# Nanobody variants against a Spiroplasma YbaB/EbfC protein

The target is a YbaB/EbfC family nucleoid-associated protein from Spiroplasma.

Target sequence: MNNFQQMLNQARMVQQKHENFKKEVFEFSNQGDLIKITVSGAYKVTLDVNFKTLLEQLDHDYEMLNDLVQVAINEAITEVKKKESKIIGTV

Starting nanobody, numbered sequentially: QVQLVESGGGLVQAEGSLRLSCLVSGDFSSFISMGWYRQAPGKQREFVARINRDGSTHYADSVRGRFTISKDNSKKTLYLQMGSLQPEDTAVYYCRLITRRMYWGQGTQVTVSS

Predicted starting complex, target first:
Amino acid sequence: MNNFQQMLNQARMVQQKHENFKKEVFEFSNQGDLIKITVSGAYKVTLDVNFKTLLEQLDHDYEMLNDLVQVAINEAITEVKKKESKIIGTV
Amino acid sequence: QVQLVESGGGLVQAEGSLRLSCLVSGDFSSFISMGWYRQAPGKQREFVARINRDGSTHYADSVRGRFTISKDNSKKTLYLQMGSLQPEDTAVYYCRLITRRMYWGQGTQVTVSS
């Protein structure tokens, strides 16, 4: 077996790990269970937000509600990007 | 856990000034928003002012131009500078911190006499 074939096999292993990662789903929350977010390794996002309770707690400040959800989503995406970096070996 | 302790309240004459402080004990590093709310006897708690992570400030119309919100990250302290105080500003003032959770202080009484 030559070094070129070993490099191809290693590249295939990394690609397989990355394809498996894309199928994983990660869960995040903010404000307890009022903001629940999932982000997949393919960066598909779902939201389950208790808008009524959260808006009441924010004294009907809809701009704050928007900002809070946006921050929660961006933090979740950042965490999944960190996990992806560990899989593909980029520092 | 996070705790908020307000101070600086008291009795002041109309047209006077006060500076409220809110000391944050515990994790402060990931705040999303910090703000002041107030509740007068027999009334609902109302928004006064907030400062967001990006440094933007927002004020209720009733206090715009008279109150200034600020923070000192090294002291973990949120401030409310209140000027041109009027009797209708009489209330218990509460500090609120939003991180991944929502935290409230115990309140500090502000009484404005005529």
């Amino acid at each position: 077996m030559n070094n070129f074939q070993q490099m191809l096999n290693q590249a295939r292993m990394v690609q397989q790990k990355h394809e498996n990662f894309k199928k994983e789903v990660f869960e995040f929350s903010n404000q307890g269970d009022l903001i629940k977010i999932t982000v997949s390794g393919a960066y598909k996002v779902t939201l389950d937000v208790n808008f009524k309770t959260l808006l009441e707690q924010l004294d009907h400040d809809y701009e704050m509600l928007n900002d809070l959800v946006q921050v929660a989503i961006n933090e979740a995406i950042t965490e999944v990007k960190k996990k992806e970096s560990k899989i593909i070996g980029t520092v | 856990q996070v705790q908020l302790v307000e101070s600086g309240g008291g009795l002041v004459q109309a047209e006077g000034s006060l500076r409220l402080s809110c000391l944050v004990s515990g994790d402060f590093s990931s705040f999303i928003s910090m703000g002041w709310y107030r509740q007068a006897p027999g009334k609902q708690r109302e928004f006064v002012a907030r400062i967001n992570r990006d440094g933007s400030t927002h004020y209720a119309d009733s206090v715009r131009g008279r109150f200034t919100i600020s923070k000192d990250n090294s002291k973990k302290t949120l401030y409310l500078q209140m000027g041109s105080l009027q009797p209708e500003d009489t209330a218990v003032y509460y500090c609120r911190l939003i991180t991944r959770r929502m935290y409230w202080g115990q309140g500090t009484q502000v009484t404005v006499s005529s």

All structures and outcomes here are computed, not measured, and real binding may differ.

## The charged loops, CDR2 and CDR3

Problem: Does a binder with R53F, H58K and R101G at least match the reference, initially the starting design?

Solution: Yes, it is predicted to match it. Position 53 trades a salt bridge with target E75 for packing on target D67 and V71. K58 pairs with target E63, while position 101 still only grazes target Q31. Gains and losses may cancel, and the reference stays.

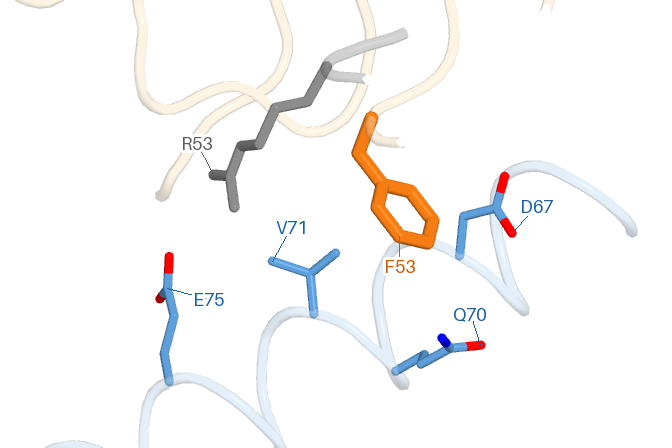
R53F near target D67, Q70, V71 and E75, with the old side chain gray, the new one orange and target residues blue. Each close-up shows one of several predicted models, with close polar atoms joined by dashes; some don't hold up in repeat predictions, and the text doesn't count them.

Problem: How would a binder carrying R50Y, R96Y and R100M fare?

Solution: Likely far worse than the reference, with no reliable placement on the target. The changes remove the salt bridges from R50 to target D61 and from R100 to target E75. Lost charge pairing is a plausible cause, though no single change can be blamed.

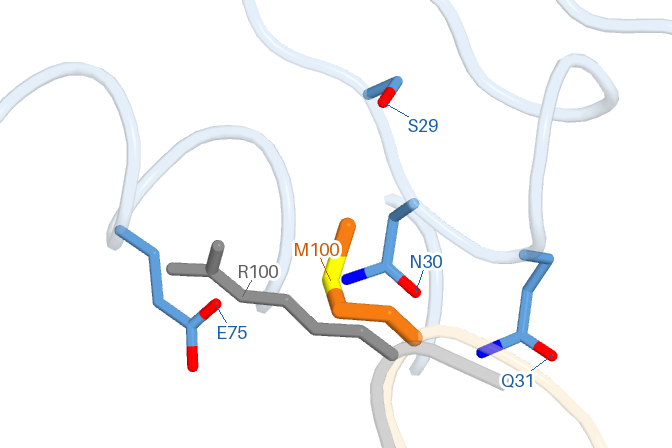
R100M, overlaid on the reference pose, near target S29, N30, Q31 and E75.

Problem: With R53F alone, does the binder hold on as well as before?

Solution: Yes, about as well in the prediction. Packing on target V71 seems to offset the lost salt bridge with target E75. The change is not kept.

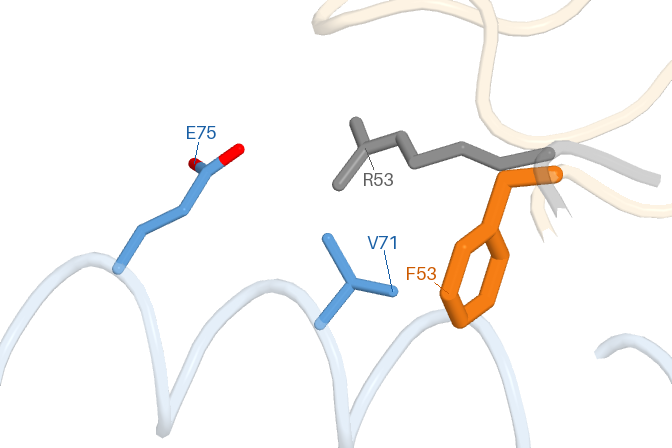
R53F beside target V71 and E75.

Problem: Suppose only R101G were present. Would the binder be poorer?

Solution: Yes, it is predicted to be poorer, and its pose becomes uncertain. R101 only brushes target Q31, so contacts do not explain this. Glycine might loosen CDR3, although the first variant tolerates it alongside other changes.

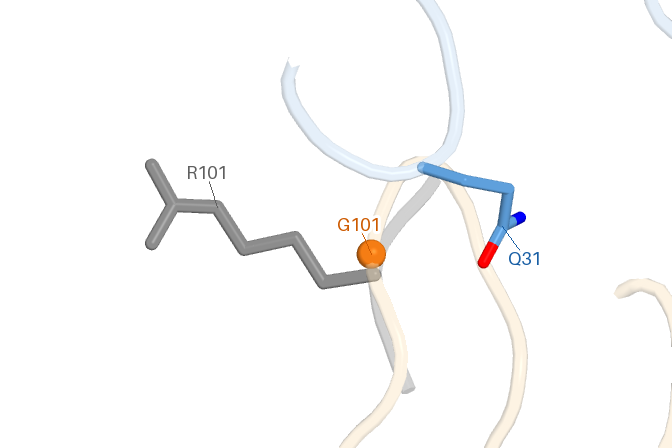
R101G beside target Q31.

Problem: Is I98F favourable or unfavourable for binding?

Solution: Unfavourable, as modelled. Binder I98 rests against target M64, whereas the variant finds no dependable pose. A rigid ring may be too bulky here.

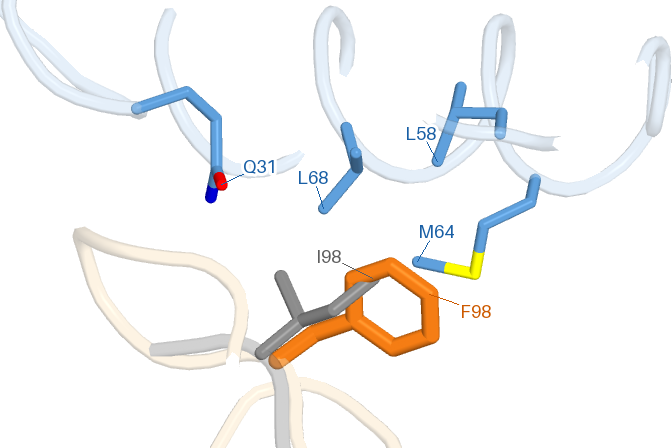
I98F among target Q31, L58, M64 and L68.

Problem: Does the R50T variant reach the standard of the reference?

Solution: No, it is predicted to fall far short, without a convincing pose. Binder R50 both pairs with target D61 and lies against target M64. Short, neutral threonine probably does neither job.

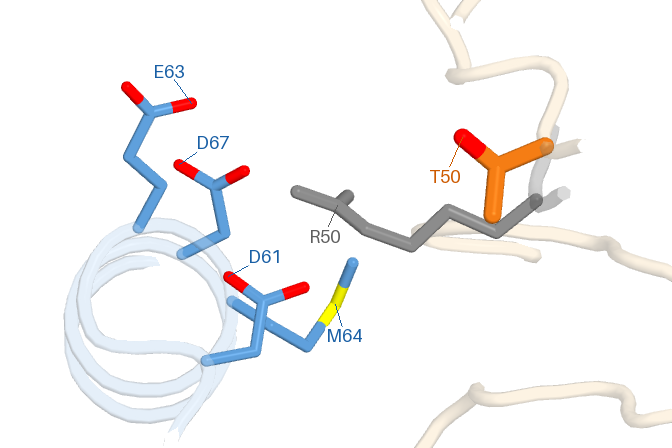
R50T near target D61, E63, M64 and D67.

## CDR1 and its neighbouring loops

Problem: Were the binder to carry I32V, how would it compare?

Solution: Likely on par with the reference, which stays. The smaller side chain keeps its contact with target V71 and gives up target L68, apparently at little cost.

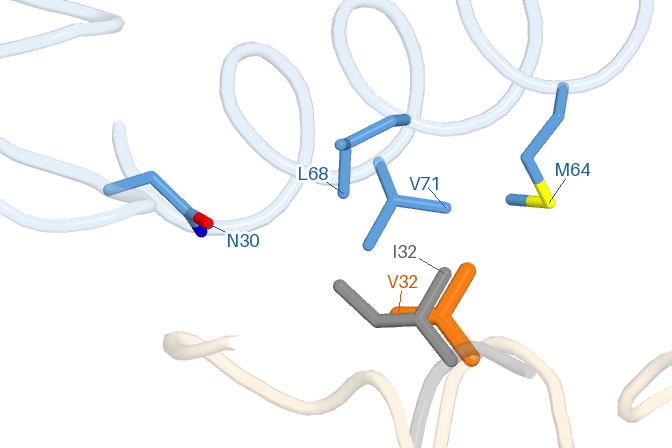
I32V near target N30, M64, L68 and V71.

Problem: With S30G, I32V and N52S together, is the hold on the target maintained?

Solution: Yes, and it is predicted to improve, making this the new reference. Binder S30 has no stable contact, but G30 hydrogen-bonds through its backbone to target E75. V32 packs against target D67, L68 and V71, while position 52 still only skims target D67. Elsewhere, binder M102 gains packing on target Q31, and binder R53 loses its salt bridge with target E75. Glycine may let CDR1 settle closer to the helix, but its contribution is not isolated.

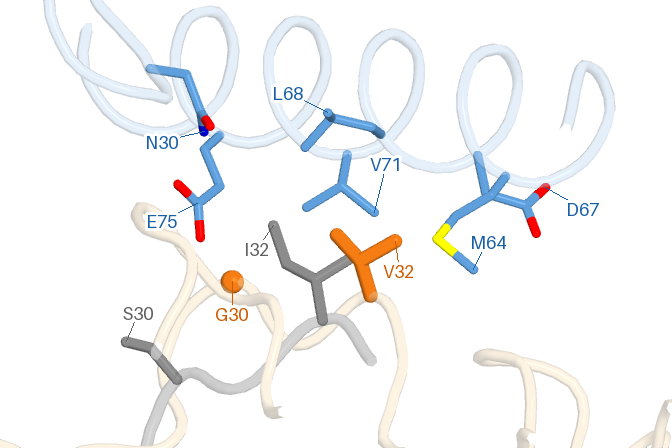
I32V and S30G with target N30, M64, D67, L68, V71 and E75.

Problem: Would R50I make this a poorer binder?

Solution: Yes, a far poorer one in the model, with no trustworthy pose. Isoleucine is hydrophobic enough for target M64 but cannot pair with target D61. As with threonine, the inference is that position 50 needs arginine's charge, reach or both.

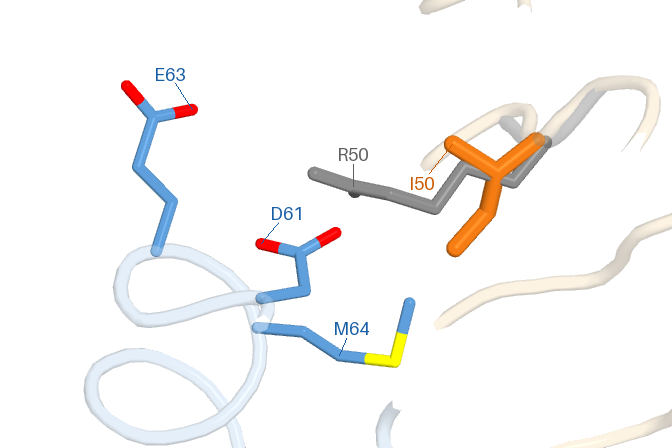
R50I, overlaid on the reference pose, near target D61, E63 and M64.

Problem: Is the combination of G30S, R101Y and M102E favourable or unfavourable?

Solution: Strongly unfavourable by prediction, and the binder can no longer be placed reliably. In the reference, G30 bonds to target E75, R101 grazes target Q31 and G32, and M102 packs against target Q31, Q57 and L58. Glutamate may suit that partly hydrophobic patch badly, but the changes cannot be separated.

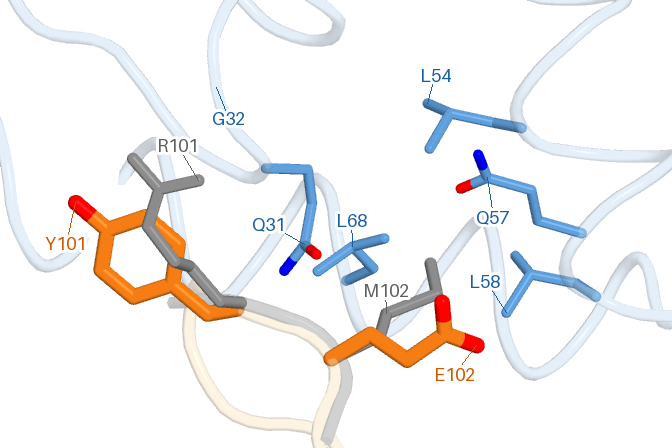
M102E and R101Y, overlaid on the reference pose, near target Q31, G32, L54, Q57, L58 and L68.

## CDR2 against the target helix

Problem: Does R53F, made in the current reference, at least equal it?

Solution: Yes, it is predicted to surpass it, and becomes the reference. Binder R53 packs only on target V71, whereas F53 covers target D67, Q70 and V71. Binder M102 loses its backbone hydrogen bond to target Q31. This previously neutral change may help now because R53 has no salt bridge left to sacrifice.

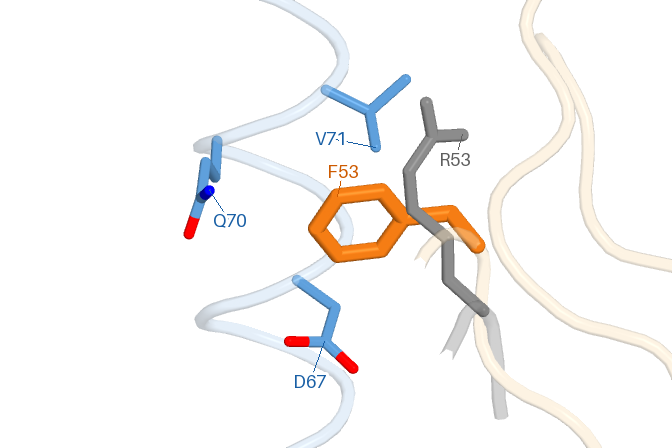
R53F beside target D67, Q70 and V71.

Problem: How would the binder fare with F53P?

Solution: Likely far worse than the reference. The packing on target D67, Q70 and V71 disappears, as does the bond from binder G30 to target E75. Proline lacks the ring's reach and may also distort the loop.

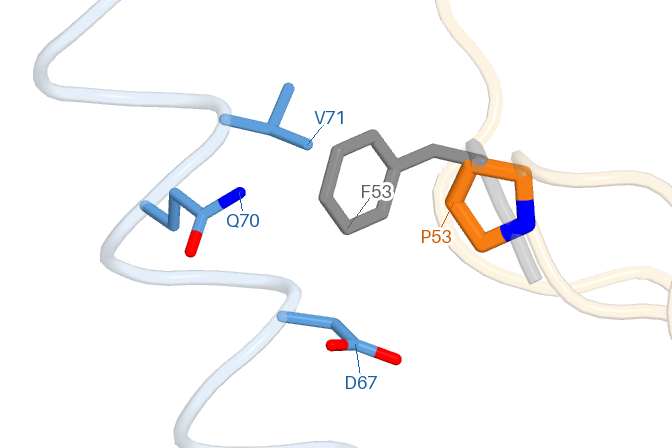
F53P near target D67, Q70 and V71.

## CDR1 positions 31 to 33

Problem: Does the S33N variant hold onto the target equally well?

Solution: No, its predicted hold is weaker. Binder S33 hardly meets target M64, while asparagine packs against it, so contacts alone do not explain the decline. A larger polar group may be awkward beside methionine.

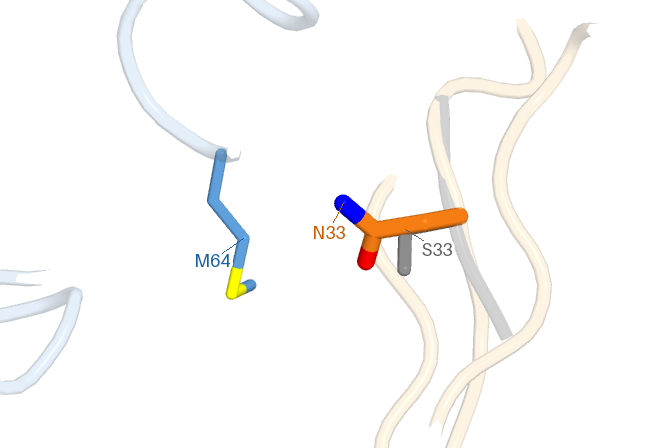
S33N beside target M64.

Problem: Suppose V32E were present. Would binding suffer?

Solution: Yes, it is expected to suffer greatly. Position 32 loses its packing on target D67, L68 and V71, and binder G30 loses its bond to target E75, although binder I98 picks up target L68. A carboxylate probably fits poorly among hydrophobic residues and next to an aspartate.

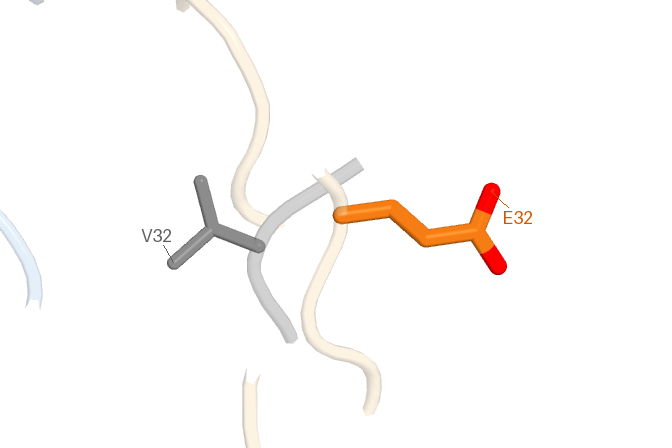
V32E, with the reference binder overlaid on the variant's pose.

Problem: Is F31I favourable or unfavourable?

Solution: Unfavourable, according to the prediction. Binder F31 only brushes target V71, and isoleucine makes no lasting contact. The bond from binder G30 to target E75 also goes, suggesting that the ring helps shape CDR1.

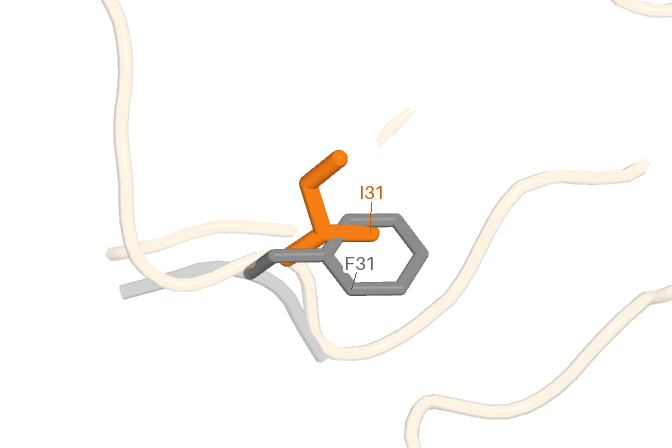
F31I in the binder's CDR1.

## The loops facing target E63 and E75

Problem: Is the H58K variant at least as good as the reference?

Solution: Yes, it is predicted to be better, and becomes the reference. Histidine scarcely reaches target E63, but the longer, positively charged lysine forms a salt bridge with it. Binder R45, in the framework, also pairs with target D59, and binder M102 regains its backbone bond to target Q31.

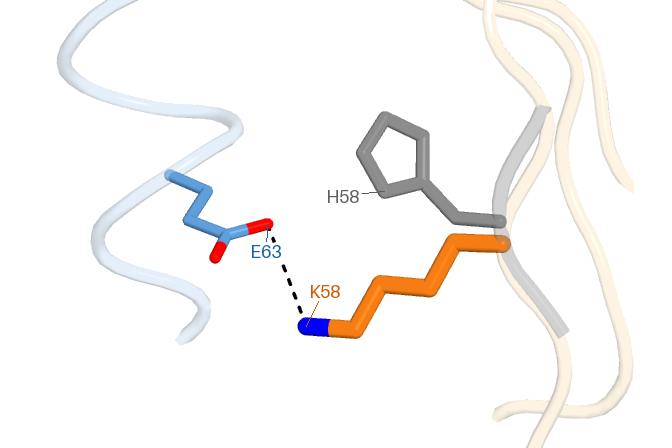
H58K beside target E63.

Problem: Were the binder to carry G30A, how would it do?

Solution: Likely worse than the reference. The backbone bond to target E75 gives way to glancing contact with target V71 and E75. Serine also lacks this bond in the starting design, so it may require a backbone shape or close approach that glycine allows.

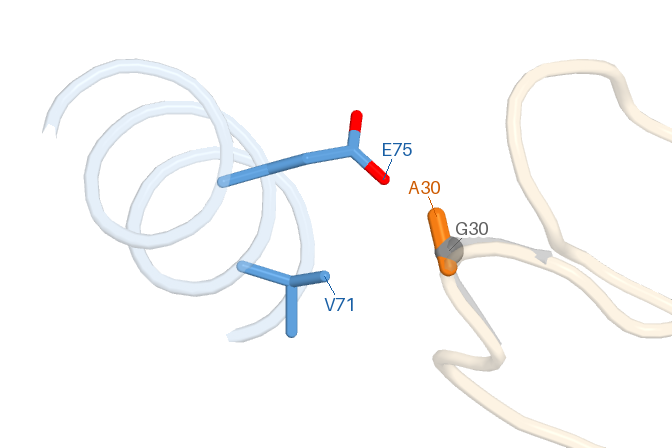
G30A near target V71 and E75.

Problem: With F31Y, does the binder keep its hold?

Solution: No, the modelled hold is far weaker. The light touch on target V71 vanishes, along with the bonds from binder G30, K58 and M102 to target E75, E63 and Q31, respectively. New packing by binder S33 on target M64 and binder R100 on target N30 does not compensate. The added hydroxyl may disturb CDR1 and shift the whole binder.

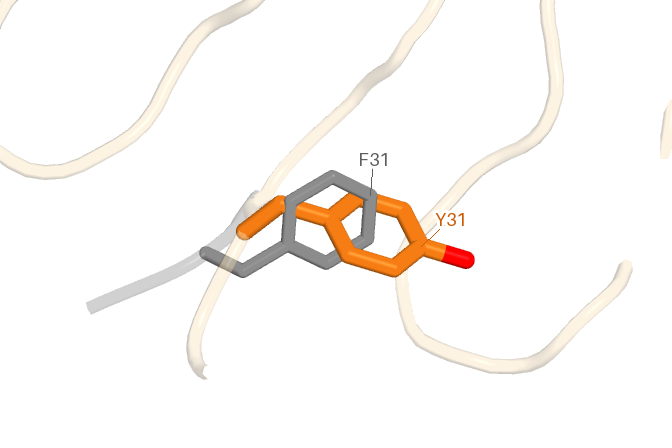
F31Y in the binder's CDR1.

## What the target wants from a binder

The best design carries S30G, I32V, N52S, R53F and H58K. It is predicted to bind far better than the starting nanobody, with a confidently modelled interface.

Final sequence: QVQLVESGGGLVQAEGSLRLSCLVSGDFSGFVSMGWYRQAPGKQREFVARISFDGSTKYADSVRGRFTISKDNSKKTLYLQMGSLQPEDTAVYYCRLITRRMYWGQGTQVTVSS

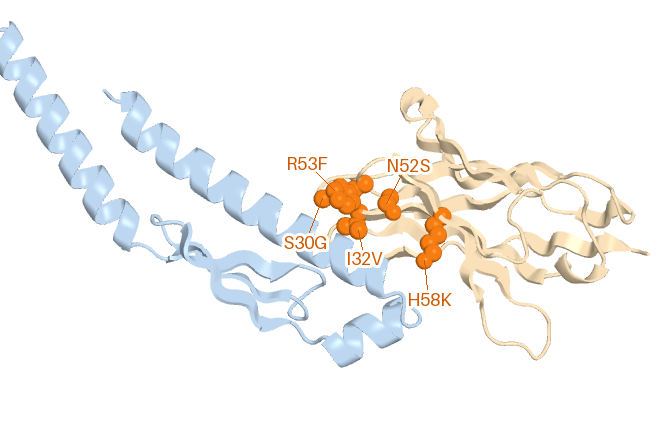
The final complex, with the target pale blue, the binder pale orange and side chains that differ from the start as orange spheres.

The predictions favour positive side chains facing the target's acidic D59, D61 and E63, supplied by binder R45, R50 and K58. R50 appears especially hard to replace.

Along the target helix bearing M64, D67, L68 and V71, they favour hydrophobic packing: binder I98, valine or isoleucine at 32, and phenylalanine at 53. Binder G30 offers its backbone to target E75, apparently supported by F31.

In CDR3, the modelled backbones of binder T99, R100 and M102 bond to target Q31. R100 also pairs with target E75, R96 bonds to the backbone of target Q57, and M102 packs on target Q31, Q57 and L58, though none of these binder residues is changed alone.

The predictions argue against short neutral residues at binder position 50, negative charge at 32, proline at 53, and extra bulk at 30, 33 or 98. They also favour keeping F31 and R101, even though both have little direct contact with the target.